A binder to this site on the anti-sigma factor antagonist had to cover exposed nonpolar side chains while accommodating the serines and charged residues around them. Burying the former is generally favorable, but shielding the latter from water is costly unless they find new partners.

Target sequence: MEMLKVEKNETVLTLVINGNLDANGSRIAQTYIDEIINKDTHNEIELDFSKVSFLDSSGIGALVYLYKRLIERERNMRIKNVTGQPLEIINLLHIDQAIPINSR

Starting 75-residue minibinder: SVEDAIFELLELLAKPRPSKSQEKRIEELAKEIASASEEEVVDQLEEVVKKHPKYEPNFEYLKEILLMVIVFSPQ

Backbone model:
């Protein structure tokens, strides 16, 4: 799992997630998440899930953790291009009621 | 028990393509967990991690998903 930074503009950072957010992918994501929270200054973080085919409980938790830490800092998060198993689990757990999914 | 419900939920969420019956079971477990207080859910997650060490490295992430389940569980 890796994240590719694609800066959209001065206020929006898009990260393309390449790989799965399972237990191992979520552990690797910790470093990226910490950097986004503590070193990045973009107001809005957009996660591109076009290459993500699997989420487990660890991966979902990582998304919620990042979202909450961003909201605490008056920043925002959204996720786009979510399909398949990730979308099913997000909808099943109603995570889309908190985190914008496939909006815009 | 809440402990048992948490463990089963985490195991089901690790499966790549849950069946329709497994999806129904996930919803049932979410409702059971949502009936407990946040304090109890965190306490019971600690018990799950003690018994299943594979979950410890992601404890904070697992806590966040369980707390969200409490807030957003359908009735």
């Amino acid at each position: 799992m890796e994240m590719l930074k694609v800066e959209k503009n001065e206020t929006v950072l898009t990260l393309v997630i390449n790989g799965n957010l399972d237990a191992n992918g979520s552990r690797i994501a910790q470093t990226y998440i910490d950097e986004i929270i503590n070193k990045d200054t973009h107001n809005e973080i957009e996660l591109d899930f076009s290459k993500v085919s699997f989420l487990d409980s660890s991966g979902i938790g990582a998304l919620v953790y990042l979202y909450k830490r961003l909201i605490e800092r008056e920043r925002n998060m959204r996720i786009k291009n979510v399909t398949g198993q990730p979308l099913e689990i997000i909808n099943l757990l109603h995570i889309d009621q908190a985190i914008p999914i496939n909006s815009r | 028990s809440v402990e048992d419900a948490i463990f089963e939920l985490l195991e089901l969420l690790a499966k790549p393509r849950p069946s329709k019956s497994q999806e129904k079971r996930i919803e049932e477990l979410a409702k059971e967990i949502a009936s407990a207080s946040e304090e109890e859910v965190v306490d019971q997650l600690e018990e799950v991690v003690k018994k299943h060490p594979k979950y410890e490295p992601n404890f904070e992430y697992l806590k966040e998903i369980l707390l969200m389940v409490i807030v957003f569980s359908p009735q």

All structures and outcomes were computed predictions, and none was tested by experiment. Each variant was made from and compared with the current lead, initially the starting design. Residues belong to the binder unless marked as the target's.

## Variant 1

In L13→W/K15→M/E64→F/F72→S, the original L13 had touched target S57, I89 and L93, and K15 had grazed target F54 and Q85. On helix 4, E64 had formed salt bridges with target K68 and R69, while F72 met target Q97 and A98. The set was predicted to be strongly deleterious. No reliable pose emerged, so the loss of charge pairing was only one possible cause.

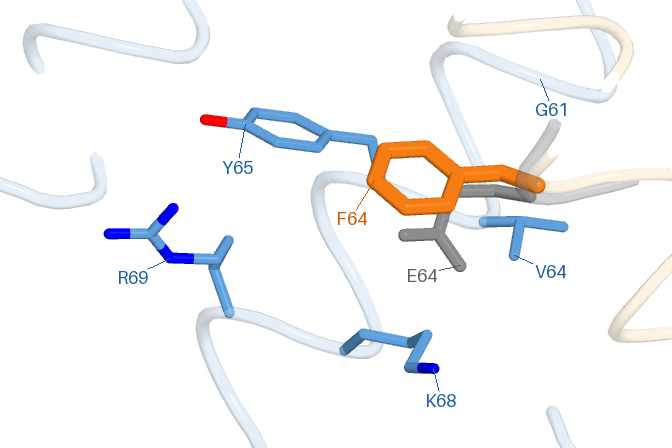
E64→F is shown near target V64, Y65, K68 and R69, with the old side chain gray, the new one orange and target residues blue. These views use one predicted model apiece and draw its polar contacts as dashes; the description keeps to bonds found in a majority of the models.

## Variant 2

I26→V shortened a helix 2 side chain resting on target L92. The predicted effect was neutral, and the current lead was retained. Valine still reached target L92, which probably made the missing carbon dispensable in this background.

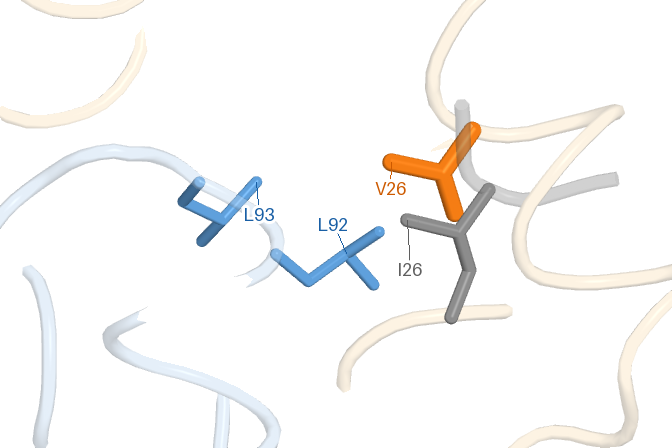
I26→V is shown beside target L92 and L93.

## Variant 3

L10→T/A14→W/Y61→V/M68→L altered helices 1 and 4. L10 had brushed target S57, and A14 target F54 and D56; Y61 had covered target Q30, G61, A62 and Y65, and M68 target V64 and I95. The combination was predicted to be severely deleterious. The binder could not be placed with confidence, perhaps partly because valine could not fill the ring's space over target G61.

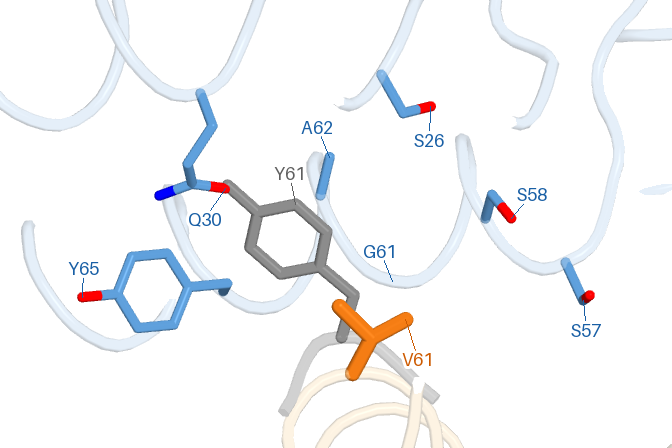
Y61→V is shown with target Q30, G61, A62 and Y65.

## Variant 4

F72→V replaced the helix 4 ring lying against target Q97 and A98. It was predicted to be strongly beneficial and became the current lead. Valine contacted target H94 and Q97. Farther away, N58 exchanged its hydrogen bond to target S58 for bonds to target R27 and the target A23 backbone, and the P57 backbone also bonded to target R27. The smaller side chain may have let the whole binder settle differently.

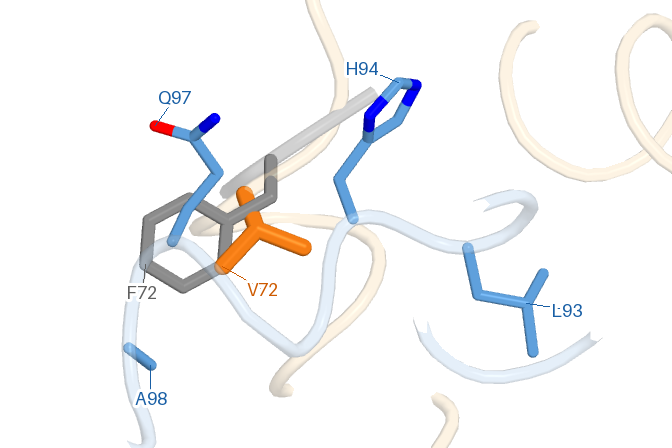
F72→V is shown with target H94, Q97 and A98.

## Variant 5

I26→V again trimmed the side chain on target L92, now alongside V72. Here the prediction was strongly deleterious. The local contact survived, but N58 reverted to bonding target S58, and L62 lost its packing there. The mutation's effect evidently depended on background, in a way the local contacts did not explain.

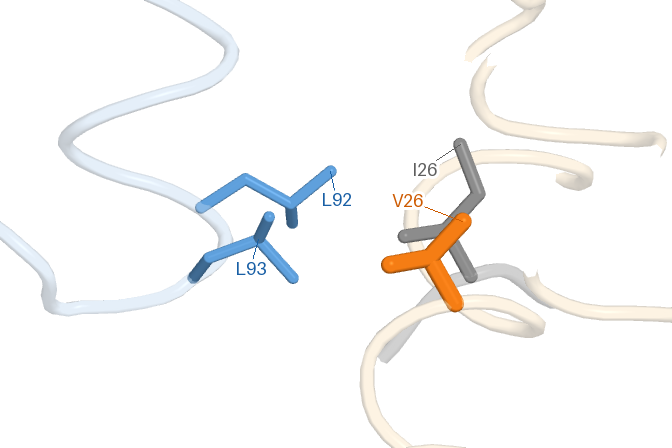
I26→V is shown next to target L92 and L93.

## Variant 6

L13→M/A14→L/I65→N/L67→F changed L13, which lay on target S57, I89 and L93, and I65, which lay on target I60, G61 and I95. A14 had only skimmed target F54 and D56, and L67 target K68. This variant was predicted to be highly deleterious. It gave no dependable pose, although placing a polar amide against nonpolar surface at position 65 was a plausible liability.

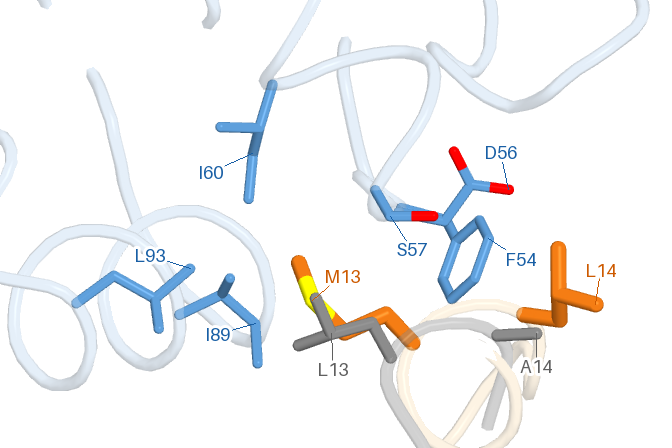
L13→M/A14→L is shown with target F54, D56, S57, I89 and L93.

## Variant 7

P18→L/E23→K replaced a loop proline without stable target contacts and a helix 2 glutamate that touched target L92 near the like-charged target E88. The pair was predicted to be deleterious. K23 formed a salt bridge with target E88 and L18 grazed target I89, but P16 left target F54, and hydrogen bonds from P57 to target R27 and N58 to target A23 disappeared. These losses may have outweighed the improved charge match.

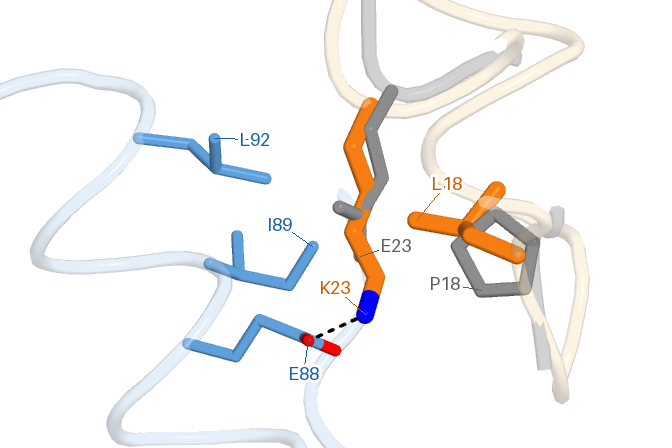
P18→L/E23→K is shown with target E88, I89 and L92.

## Variant 8

A30→I/M68→A enlarged a helix 2 residue at the edge of target L93 and truncated a helix 4 residue lying on target V64 and A98. The predicted result was strongly deleterious. I30 added little, while A68 retained only target V64, and the loop's hydrogen bonds to target R27 were lost. Either reduced nonpolar coverage or crowding at position 30 could have been responsible.

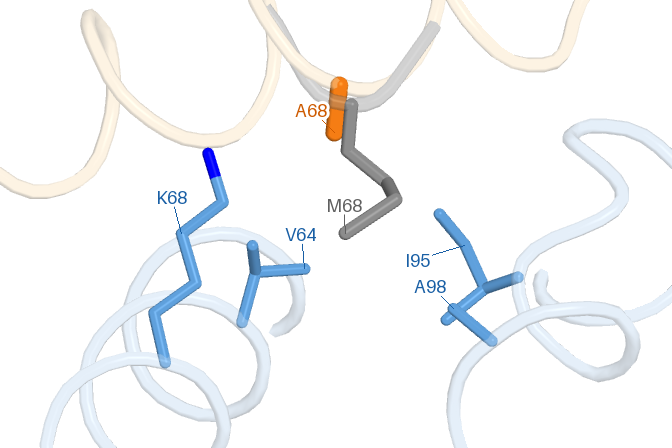
M68→A is shown with target V64, I95 and A98.

## Variant 9

A30→D/E64→A added an acid near target L93 and removed one that had contacted target V64 and Y65 and paired with target K68 and R69. Together they were predicted to be severely deleterious. A64 kept some packing but no salt bridges, and D30 only brushed target L92 and L93. Charge had in effect moved from complementary partners to leucines, probably a poor exchange at both ends.

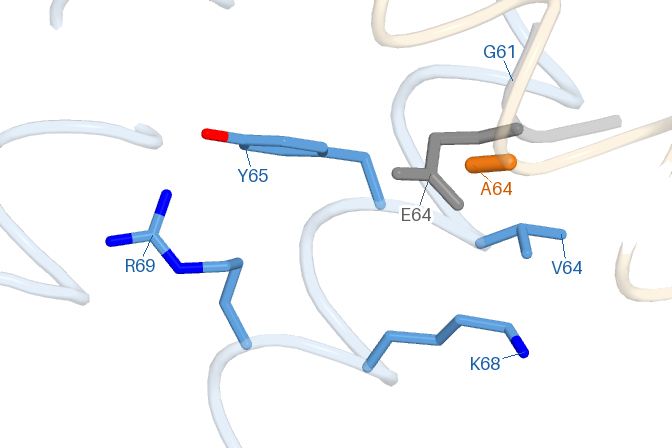
E64→A is shown with target V64, Y65, K68 and R69.

## Variant 10

K15→T/Y61→F altered a loop residue grazing target F54 and the ring covering target S26, S58, G61, A62 and Y65. The prediction was neutral, and neither mutation was kept. T15 remained peripheral, while F61 held most of the patch, trading target S58 for target Q30 and I33. The ring therefore seemed more important than its hydroxyl.

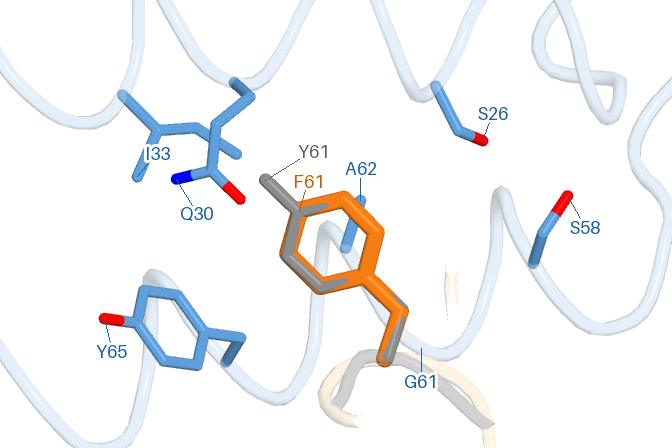
Y61→F is shown with target S26, Q30, I33, G61, A62 and Y65.

## Variant 11

I26→W put an indole where isoleucine had met target L92. It was predicted to be strongly deleterious. Tryptophan touched target L92 and L93 and hydrogen-bonded to the former's backbone, yet E27 lost target L92 and L13 lost target I89. Its bulk probably displaced neighboring parts of the interface.

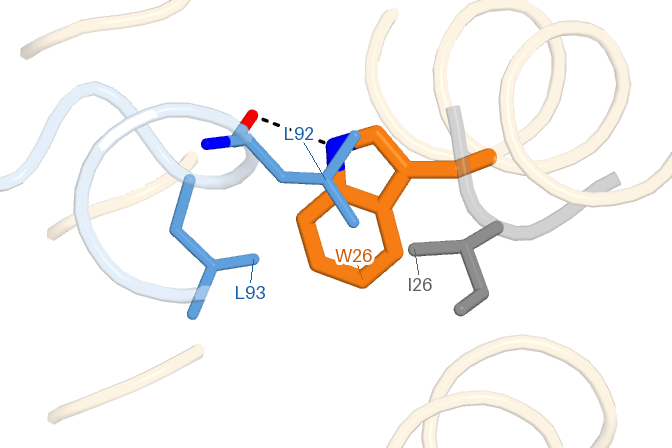
I26→W is shown against target L92 and L93.

## Variant 12

N58→Q/L67→W lengthened the loop residue bonded to target A23 and R27 and enlarged a helix 4 residue just reaching target K68. The predicted effect was highly deleterious. W67 spread over target V64, Y67, K68 and I71, but Q58 lost the hydrogen bonds, and L13 left target S57 and I89. The added surface apparently could not compensate for a misplaced amide and lost helix 1 packing.

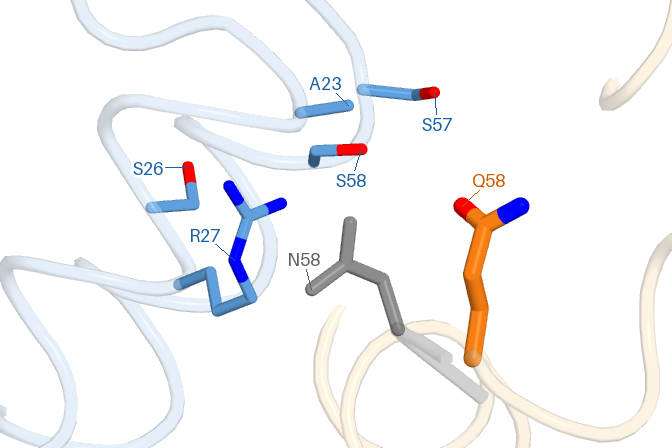
N58→Q is shown with target A23, R27, S57 and S58.

## Variant 13

A30→K introduced a long, charged side chain where alanine had lightly met target L93. This mutation alone was predicted to be strongly deleterious. Lysine skimmed target L92, L93 and H94 without a salt bridge, while L13 lost target I89 and I26 lost target L92. The position seemed better suited to a small, uncharged residue.

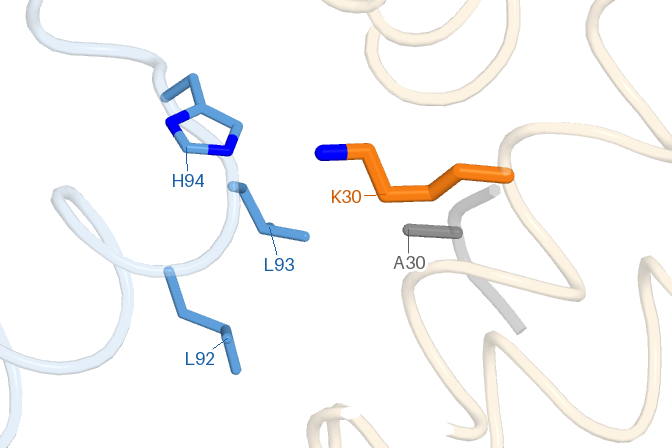
A30→K is shown with target L92, L93 and H94.

## Variant 14

L10→E/L62→S replaced a helix 1 leucine grazing target S57 and a helix 4 leucine seated on target S57 and S58. The prediction was severely deleterious. E10 hydrogen-bonded to target S57, but S62 made no persistent contact, and I26 and E27 withdrew from target L92. Leucine at position 62 may have supported the interface despite its polar partners.

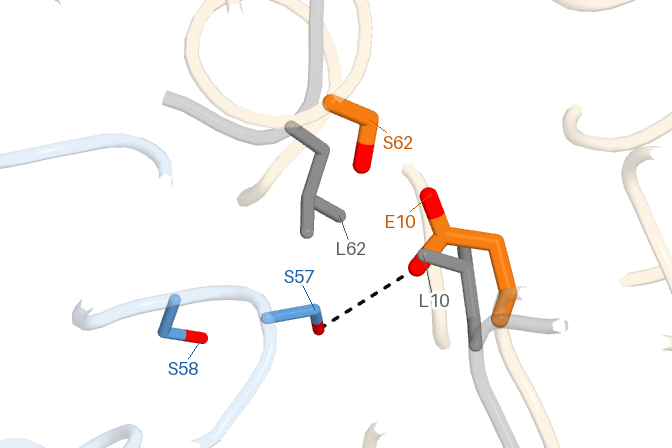
L10→E/L62→S is shown with target S57 and S58.

## Variant 15

A14→D/P18→L changed the helix 1 alanine bordering target F54 and D56, along with the loop proline that lacked a lasting partner. The pair was predicted to be beneficial and became the current lead. D14 hydrogen-bonded to the side chain and backbone of target S57, possibly offsetting repulsion from target D56, and L18 brushed target I89 and L92. Neither mutation was tested alone.

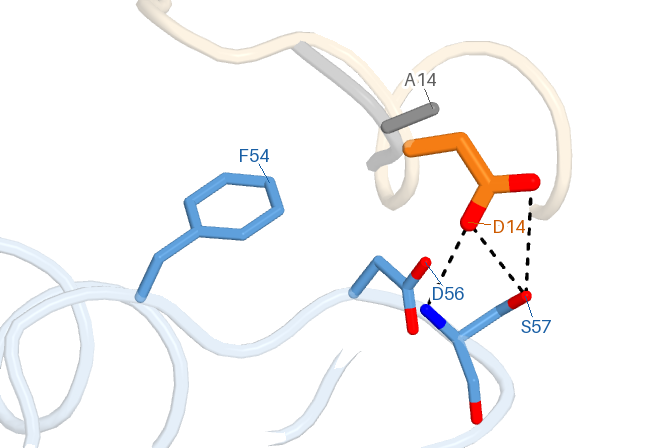
A14→D is shown with target F54, D56 and S57.

## Variant 16

D14→A/I26→V/I65→F/P74→N removed the aspartate bonded to target S57 and shortened the residue on target L92. On helix 4, I65 had touched target S57, I60 and G61, and P74 had grazed target H94. Predicted to be beneficial, this set became the current lead. F65 contacted target S57, I60 and L93, V26 kept target L92, A14 was again marginal, and N74 had no stable partner. L13 regained target I89, while P57 and N58 recovered hydrogen bonds to target R27 and A23, respectively. Fuller nonpolar packing by the ring may have contributed, but its effect was not isolated.

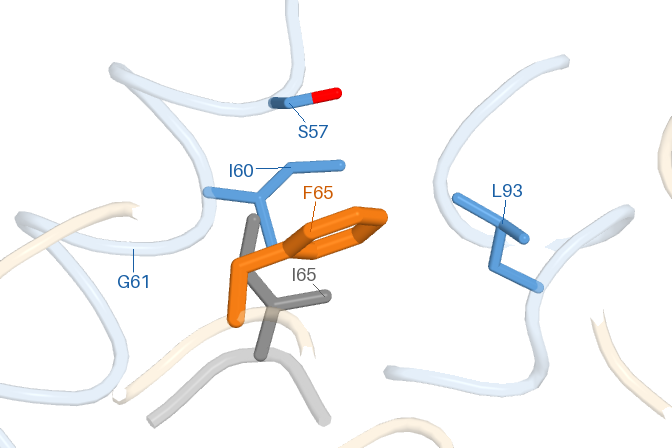
I65→F is shown with target S57, I60, G61 and L93.

## Variant 17

In L10→Y/E23→R/N58→H/F65→Y, L10 had bordered target S57, E23 had touched target L92, N58 had bonded to target A23 and R27, and F65 had covered target S57, I60 and L93. The variant was predicted to be strongly deleterious. Y10 settled on target S57, and R23 and Y65 kept their predecessors' packing, but H58 and P57 lost their bonds to target R27. Loop disruption and burial of a hydroxyl at position 65 were both possible causes.

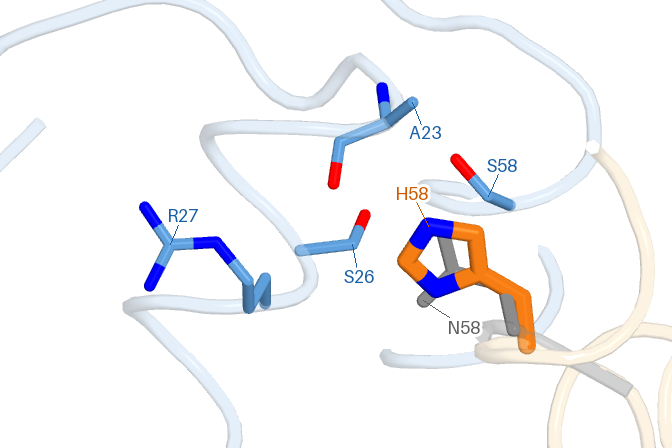
N58→H is shown with target A23, R27 and S58.

## The resulting design

Variant 16 ranked highest, far above the start, and had a confidently predicted interface. It carried P18→L/I26→V/I65→F/F72→V/P74→N.

Final sequence: SVEDAIFELLELLAKPRLSKSQEKRVEELAKEIASASEEEVVDQLEEVVKKHPKYEPNFEYLKEFLLMVIVVSNQ

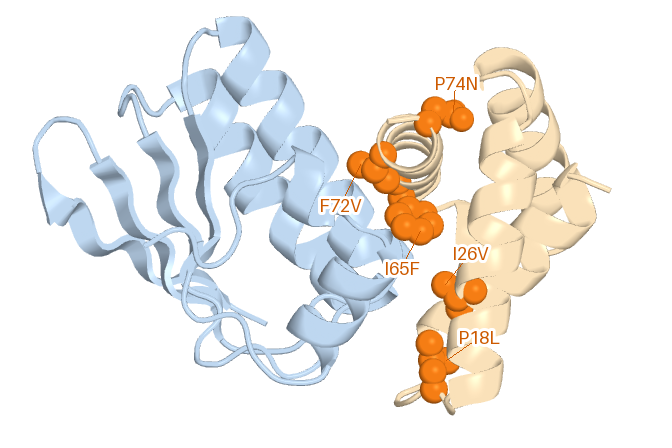
The final complex is shown with the target pale blue, the binder pale orange and side chains differing from the start as orange spheres.

The predictions favored a largely nonpolar helix 4 face: an aromatic ring at position 61 over target G61, leucine at 62, phenylalanine at 65 against target I60 and L93, and methionine at 68 on target V64. Valine in place of phenylalanine at 72 was the only gain isolated by a single mutation; the other helix 4 preferences were inferred from combinations. L13 covered target I89 and L93, and a modest aliphatic residue at 26 met target L92, with valine's suitability depending on background. The favored polar anchors were asparagine at 58, bonding to target A23 and R27, and glutamate at 64, pairing with target K68 and R69.

The predictions disfavored tryptophan at 26, bulk or charge at 30, and combinations that replaced N58, removed the acid at 64, shrank residues 61, 62 or 68, or added polarity at 65. A new local contact seldom helped when it came at the expense of the loop's hydrogen bonds and the packing around target I89 and L92.